Designing a nanobody against a YopX domain-containing protein from Bacteroidota

The target sequence, which may be one domain of the full protein: MKNRYFKKFWNETTGDEVTDSWGNSTYYYETDKNLNVLKQVQIFENKKILKYDEHNFEDQYGFLTDQPLEIEDFDDSEISVIDFYEIWK

The starting nanobody (VHH): EVQLVESGGGLVQPGGSLRLSCAASGFTISTYYMGWFRQAPGQEREFVAWINVKRGTAYYSDSAKGRFTISRDNAKNTVYLQMNSLKPEDTGVYFCAKLSGFYIGPHGVASWGQGTQVTVSS

The two are predicted to dock like this:
């Protein structure tokens, strides 16, 4: 079964006093065929990066998405494995 | 329907303690991330604490560390915030939150409770 990869711009800040100044962000996901999230990267406008996977699934700022992605939200957001791993590396 | 109902707020003197409860319905908390936020008048909601309910791992804001403890009781589908050594600056409305996979700030919250007032004054 082939994994799937997504990129989604999030056009709002966190709303948190500490991280709101990090700006808007872009999410990158690796999922299985059922859209369960296996790897997640969030890149903020100030270049901060939050990365999560099965082994490093949470920190003080966030966590690996624990629900499958809704395909309706990601229908036009699919990217290649190469594009994803340029970000993940 | 997801509902979060906070309770346990009240008026307390500086140095006092309160225990907040958040009773959840419409979902089971045991596999989710849950949190507490607070809002003083004229301020934005600020992060206080969050918990990985499954594992029990908790994270705290700088202002909460050492004074507050987030916990849960899966059998009661309830999250708690034990607040000790309360200060006037802890005054505000405290909200329970079901978190999403974005960031744990207010814009990353999936569902909010209605809030419970905490007032710390002499």
């Amino acid at each position: 079964m082939k994994n799937r990869y997504f990129k989604k711009f999030w056009n709002e800040t966190t709303g948190d006093e500490v991280t709101d100044s990090w700006g808007n962000s872009t999410y990158y996901y690796e999922t299985d065929k059922n859209l369960n999230v296996l790897k997640q990267v969030q890149i903020f406008e100030n270049k901060k990066i939050l990365k999560y996977d099965e082994h490093n699934f949470e920190d003080q700022y966030g966590f690996l998405t624990d629900q499958p992605l809704e395909i309706e939200d990601f229908d036009d957001s699919e990217i290649s494995v190469i594009d994803f791993y340029e970000i993940w590396k | 329907e997801v509902q979060l109902v906070e309770s346990g707020g009240g008026l307390v003197q500086p140095g006092g303690s309160l225990r907040l409860s958040c009773a959840a319905s419409g979902f089971t908390i045991s596999t989710y991330y849950m949190g507490w936020f607070r809002q003083a008048p004229g301020q934005e909601r600020e992060f206080v604490a969050w918990i990985n309910v499954k594992r029990g791992t908790a994270y705290y804001s700088d202002s909460a560390k050492g004074r507050f403890t987030i916990s849960r009781d899966n059998a009661k589908n309830t999250v708690y915030l034990q607040m000790n050594s309360l200060k006037p600056e802890d005054t505000g409305v405290y909200f329970c939150a079901k978190l999403s996979g974005f960031y744990i700030g207010p814009h990353g919250v999936a569902s909010w409770g209605q809030g419970t007032q905490v007032t710390v004054s002499s």

The site consists mostly of target loops, E12 to V18 and much of F57 to D66, beside strand residues W10, Y27, Y29 and Q40. At the start, the nanobody's CDR1 and CDR2 gather around target E58, while CDR3 reaches both loops and the strands. Numbering is sequential along each chain and follows no antibody scheme. All structures and binding outcomes here are computed rather than measured. Each candidate carries mutations in the parent, the best nanobody so far, and is compared with it.

1. Y59K/I104P/H107L ranks far worse than the parent. In the parent, Y59 hydrogen-bonds to target E58, I104 pairs its backbone with that of target Y61, and H107 hydrogen-bonds to the target backbone at T13 and G15. Proline has no backbone NH and leucine has no polar side-chain atoms, so several bonds may be at risk. The candidate has no reliable pose in which to check this.

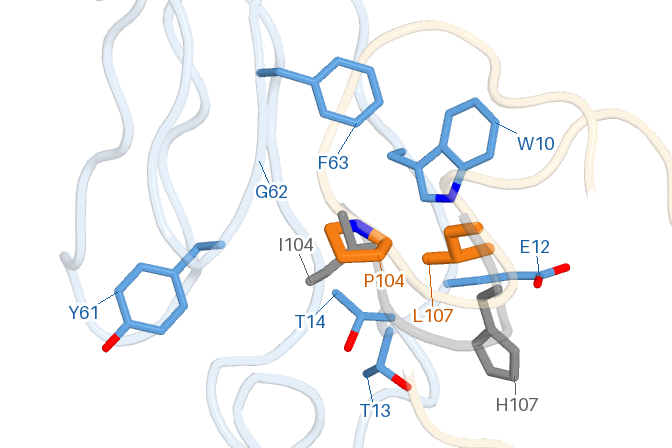
H107L and I104P near target T13, T14 and Y61, with old side chains in gray, new ones in orange and target residues in blue. Only one of the repeated predictions is pictured each time, with dashes for its possible hydrogen bonds; the text follows the consensus of the predictions, so the two can differ.

2. A58T leaves computed binding about the same. Neither alanine nor threonine at this CDR2 position keeps contact with the target. Binder W50 stops packing on target E58, at no apparent cost, and the parent is retained.

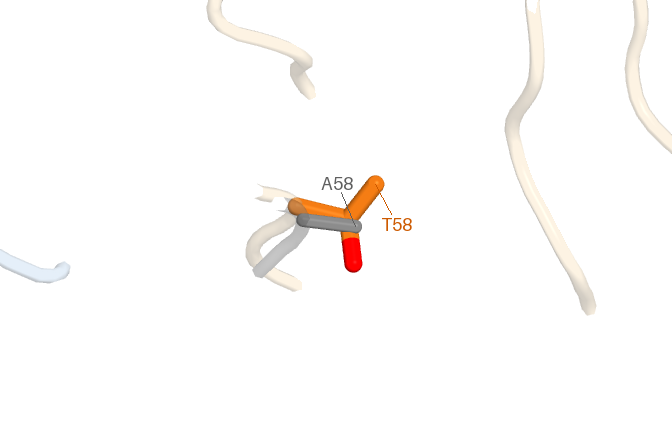
A58T, with no target residue near enough to draw.

3. Y103G/I104R outperforms the parent in silico and replaces it. In CDR3, glycine gives up the tyrosine's contacts with target T14, D16 and T19. R104 keeps the backbone bond to target Y61 and adds a salt bridge with target D16 and a hydrogen bond to the backbone of target Q60. A positive charge beside this acidic loop plausibly outweighs the lost packing, though neither mutation is tested alone.

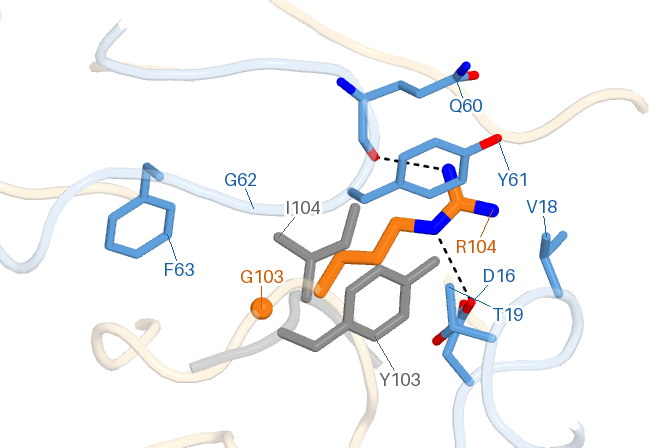
I104R and Y103G beside target D16, T19, Q60 and Y61.

4. Y33K/K98A/G101D sends computed binding sharply down. The parent's Y33, in CDR1, hydrogen-bonds to target E58 and rests against target F63, whereas its K98 and G101 only graze the target. Losing the ring, or bringing aspartate to an acidic surface, could be responsible. Without a dependable model of the complex, the cause stays open.

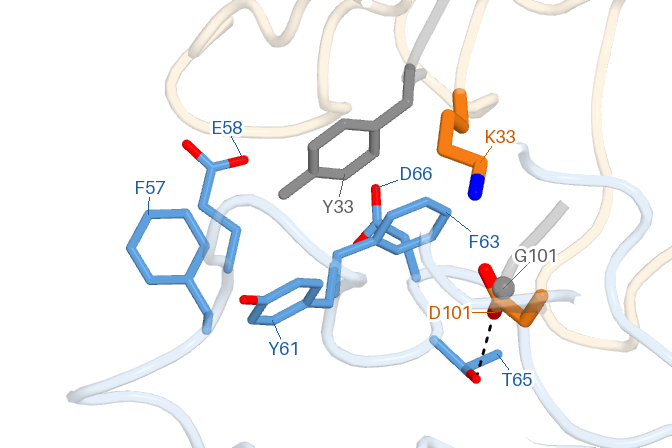
Y33K and G101D with target E58, F63, T65 and D66.

5. G101Y is predicted to boost binding and is carried forward. The CDR3 glycine only brushes target Y27, Q40, F63 and T65, while the tyrosine hydrogen-bonds through its backbone to target Y27. Elsewhere, binder Y32 gains a hydrogen bond to target Q67, and binder N52 and F102 gain packing on target E58 and T14, respectively. Since the bond to Y27 uses the main chain, the benefit may come from how the loop settles.

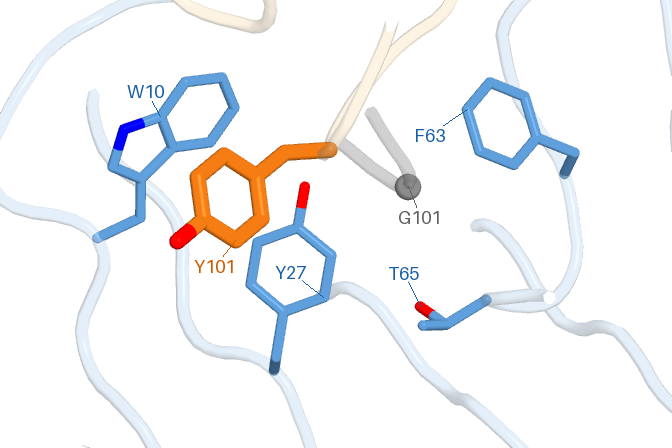
G101Y among target W10, Y27, F63 and T65.

6. T31Q/Y33N/R104P underperforms by a wide margin in silico. Binder position 31 is peripheral before and after. N33 loses the tyrosine's hydrogen bond to target E58 and its packing on target F63 and D66. P104 lies against target F63 but cannot replace the salt bridge to target D16. The nanobody shifts on the site, perhaps because it loses its hold on both acidic residues at once.

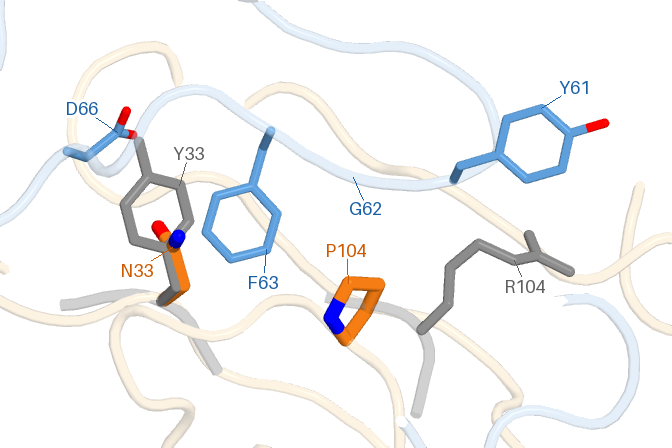
R104P and Y33N near target Y61, F63 and D66, with the old binder laid onto the new pose.

7. Y32A/R55Y/F102H ranks better and becomes the parent. A32 gives up CDR1 contacts with target Q67, and Y55 in CDR2 lies against target F57 as the arginine does. In CDR3, F102 spreads over a broad target patch that includes W10, F44 and Y61, whereas H102 sits against target W10 and Y27 and hydrogen-bonds to the latter. Binder Y101 trades its backbone bond for packing on target Y27 and T65, and the backbone pairing with target Y61 passes from binder G103 to R104. A ring that can also hydrogen-bond may suit this spot, but the gain belongs to the three mutations together.

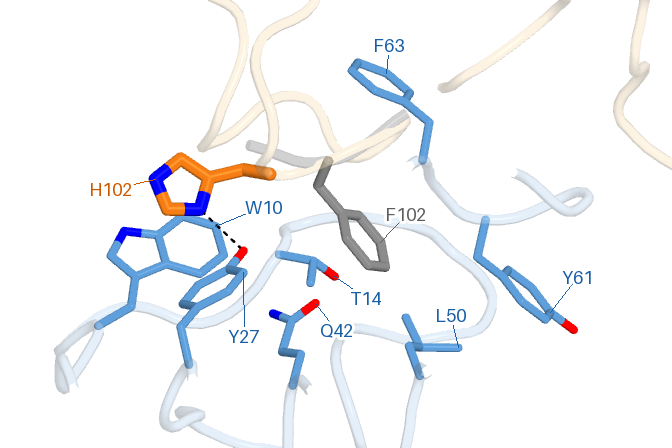
F102H with target W10, T14, Y27 and Y61.

8. Y33W/H107Y is predicted to diminish binding greatly. The parent's Y33 hydrogen-bonds to target E58, and its H107 fits along target E12 to G15. Both replacements are aromatic, but tryptophan lacks the hydroxyl, and tyrosine is longer than histidine and places its polar group differently. No convincing pose emerges, so a mismatch in shape or bonding is only an inference.

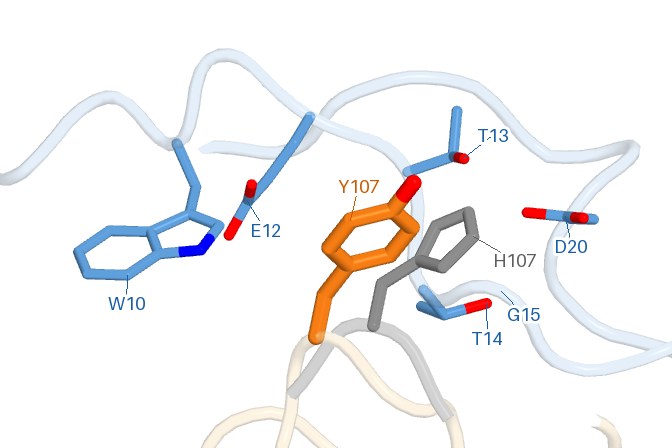
H107Y beside target W10 and the E12 to G15 loop.

9. With Y101G/H102Y/R104I, computed binding goes down steeply. Binder G101 makes a backbone hydrogen bond to target T65 but has no ring to pack. Y102 bonds to target Y27 through its backbone and lies against target L69 and F74, while I104 loses the salt bridge to target D16. The nanobody moves, and its H107 loses bonds to target T14 and G15. The new contacts apparently do not make up for these losses.

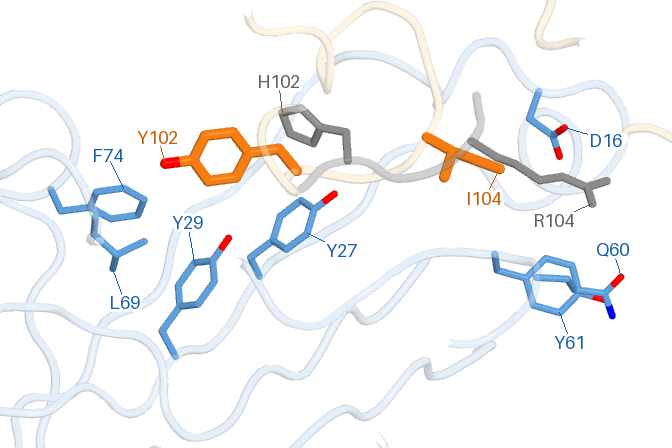
H102Y and R104I with target D16, Y27, Y61, L69 and F74.

10. L99R/S100F ranks much worse. In the parent's CDR3, L99 rests on target F63 and S100 lightly touches the same ring. A charge at this hydrophobic contact, or a bulky neighbor beside it, could keep the loop from seating, although the candidate cannot be placed on the target with confidence.

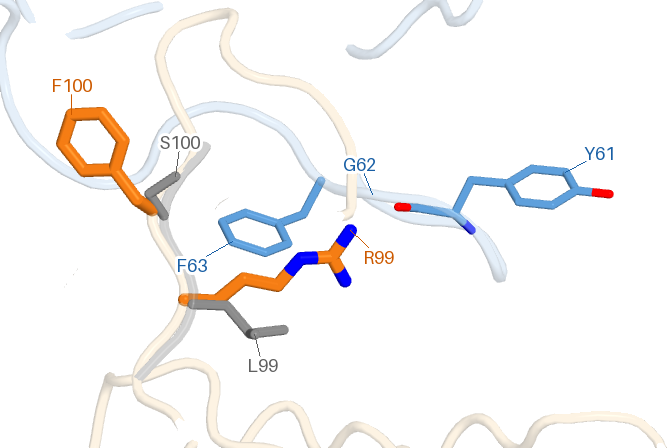
L99R and S100F near target Y61, G62 and F63, with the candidate laid onto the parent's pose.

11. Y59F/G105A/G108R strongly underperforms the parent in silico. In CDR2, F59 keeps the packing on target E58, D59 and Q60, but without a hydroxyl it loses the hydrogen bond to E58. In CDR3, A105 and R108 press on target T14 and W10, which the glycines hardly reach, and binder H102 loses its contacts with target W10 and Y27. The missing hydroxyl, crowding in CDR3, or both may explain the drop.

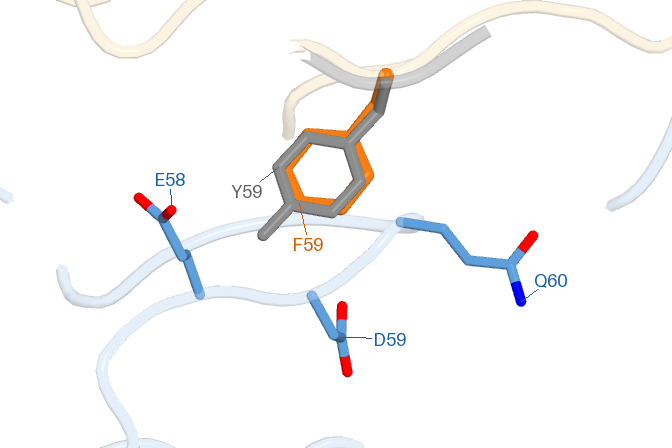
Y59F against target E58, D59 and Q60.

12. R104S/P106V/H107G is predicted to diminish binding severely. S104 loses the salt bridge to target D16, and G107 loses the histidine's hold on target E12 to G15. V106 takes over the backbone pairing with target T14 but gives up the proline's packing on target G15 and D16, where binder framework residue F47 now makes contact. These substitutes seem a poor exchange for the arginine and histidine side chains.

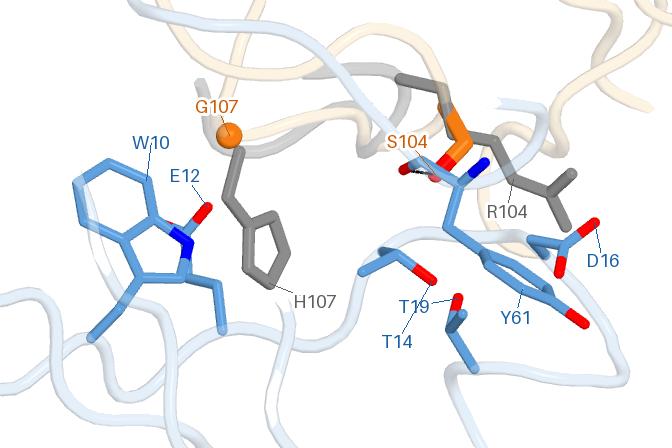
H107G and R104S near target E12, T14, D16 and Y61, with the old binder laid onto the new pose.

13. W50T ranks far worse. The CDR2 tryptophan lies against target E58 and F63 and hydrogen-bonds to the backbone of target Q60, while threonine makes no lasting contact. Binder Y59 also loses its hydrogen bond to target E58, and binder Y101 and R104 lose packing on target Y27 and D16, despite small gains elsewhere. This single mutation isolates the position and suggests that the large indole also supports the contacts around it.

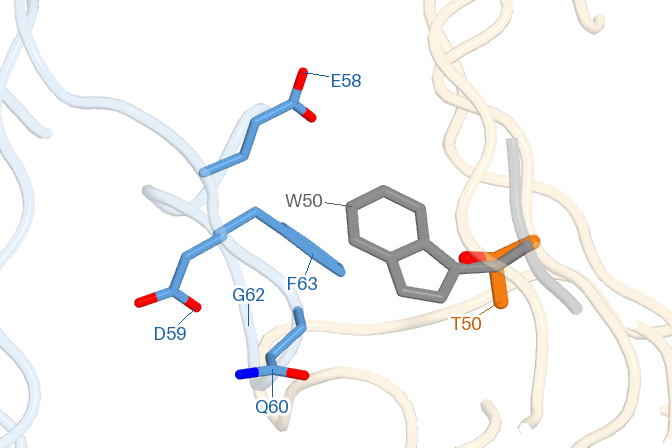
W50T with target E58, Q60 and F63.

14. For Y55R/H102P/H107F, computed binding goes far down. Binder position 55 contacts target F57 with either side chain. P102 bonds to target Y27 through its backbone and packs around target Q40, F63 and T65. F107 leaves the target's E12 to G15 loop for W10, and the binding pose changes. Phenylalanine cannot make histidine's side-chain hydrogen bonds, a likely cost, though proline may also reshape CDR3.

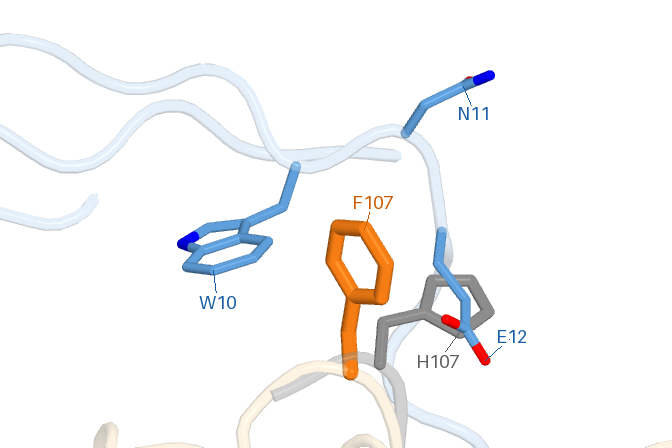
H107F near target W10, N11 and E12, with the old binder laid onto the new pose.

15. H102P/H107Y underperforms heavily in silico. P102 contacts target T65 in place of W10 and Y27, and Y107 rests on target D16 without the histidine's bonds to the loop backbone. The nanobody is repositioned, and its R104 loses the salt bridge to target D16. Binder E46 moves away from the like-charged target E17, but any relief appears too small to compensate.

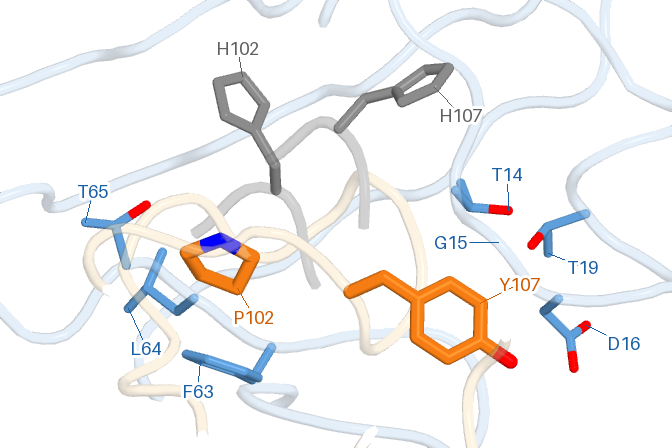
H107Y and H102P near target T14, D16, F63 and T65, with the old binder laid onto the new pose.

16. H102N is predicted to diminish binding sharply. Asparagine only skims target Y27, Q42 and F63, losing the histidine's packing on target W10 and Y27 and its hydrogen bond to Y27. Binder Y101 switches from target Y27 to W10, and R104 loses its backbone bond with target Y61. Since phenylalanine serves here in earlier parents, polarity alone seems insufficient, and a ring of suitable size probably matters.

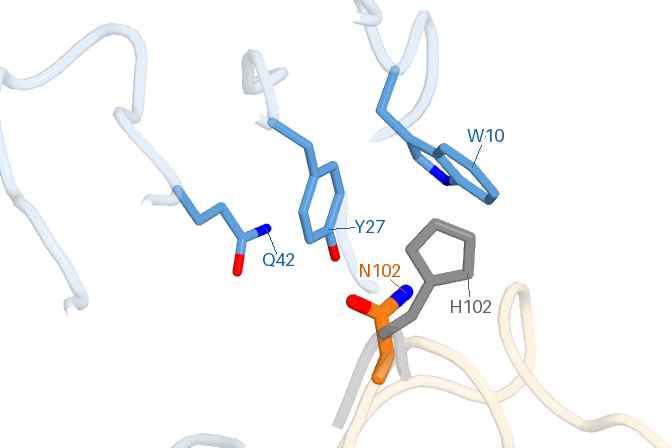
H102N beside target W10, Y27 and Q42.

The best design is candidate 7, which carries Y32A/R55Y/G101Y/F102H/Y103G/I104R. It ranks far better than the starting nanobody, and its interface is predicted with moderate confidence.

Its sequence: EVQLVESGGGLVQPGGSLRLSCAASGFTISTAYMGWFRQAPGQEREFVAWINVKYGTAYYSDSAKGRFTISRDNAKNTVYLQMNSLKPEDTGVYFCAKLSYHGRGPHGVASWGQGTQVTVSS

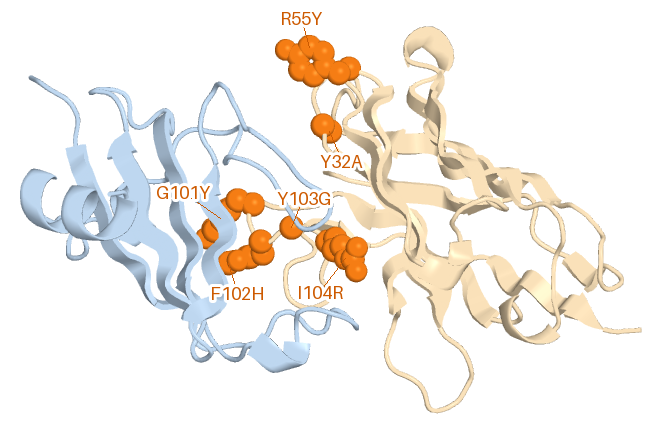
The whole final complex, with the target in pale blue, the binder in pale orange and side chains that differ from the start as orange spheres.

Against this target, the predictions favor a binder that combines ring packing with well-placed polar groups. Around target E58 and F63, they favor a large aromatic at binder position 50, hydrogen-bond donors at Y33, N52 and Y59, and a hydrophobic L99. Facing target W10 and Y27, they favor Y101 and a compact ring such as H102. Along target E12 to D16, they favor a long, positive R104, with P106 for packing and H107 for bonds to the backbone. Single mutations support the choices at 50, 101 and 102, while the rest is inferred from contacts and combined mutations.

Binder positions 32, 55, 58 and 103 appear more tolerant. The predictions disfavor shrinking W50 or H102, and they disfavor every tested combination that replaces Y33, Y59 or H107, puts proline at 102 or 104, or adds charge and bulk at 99 and 100.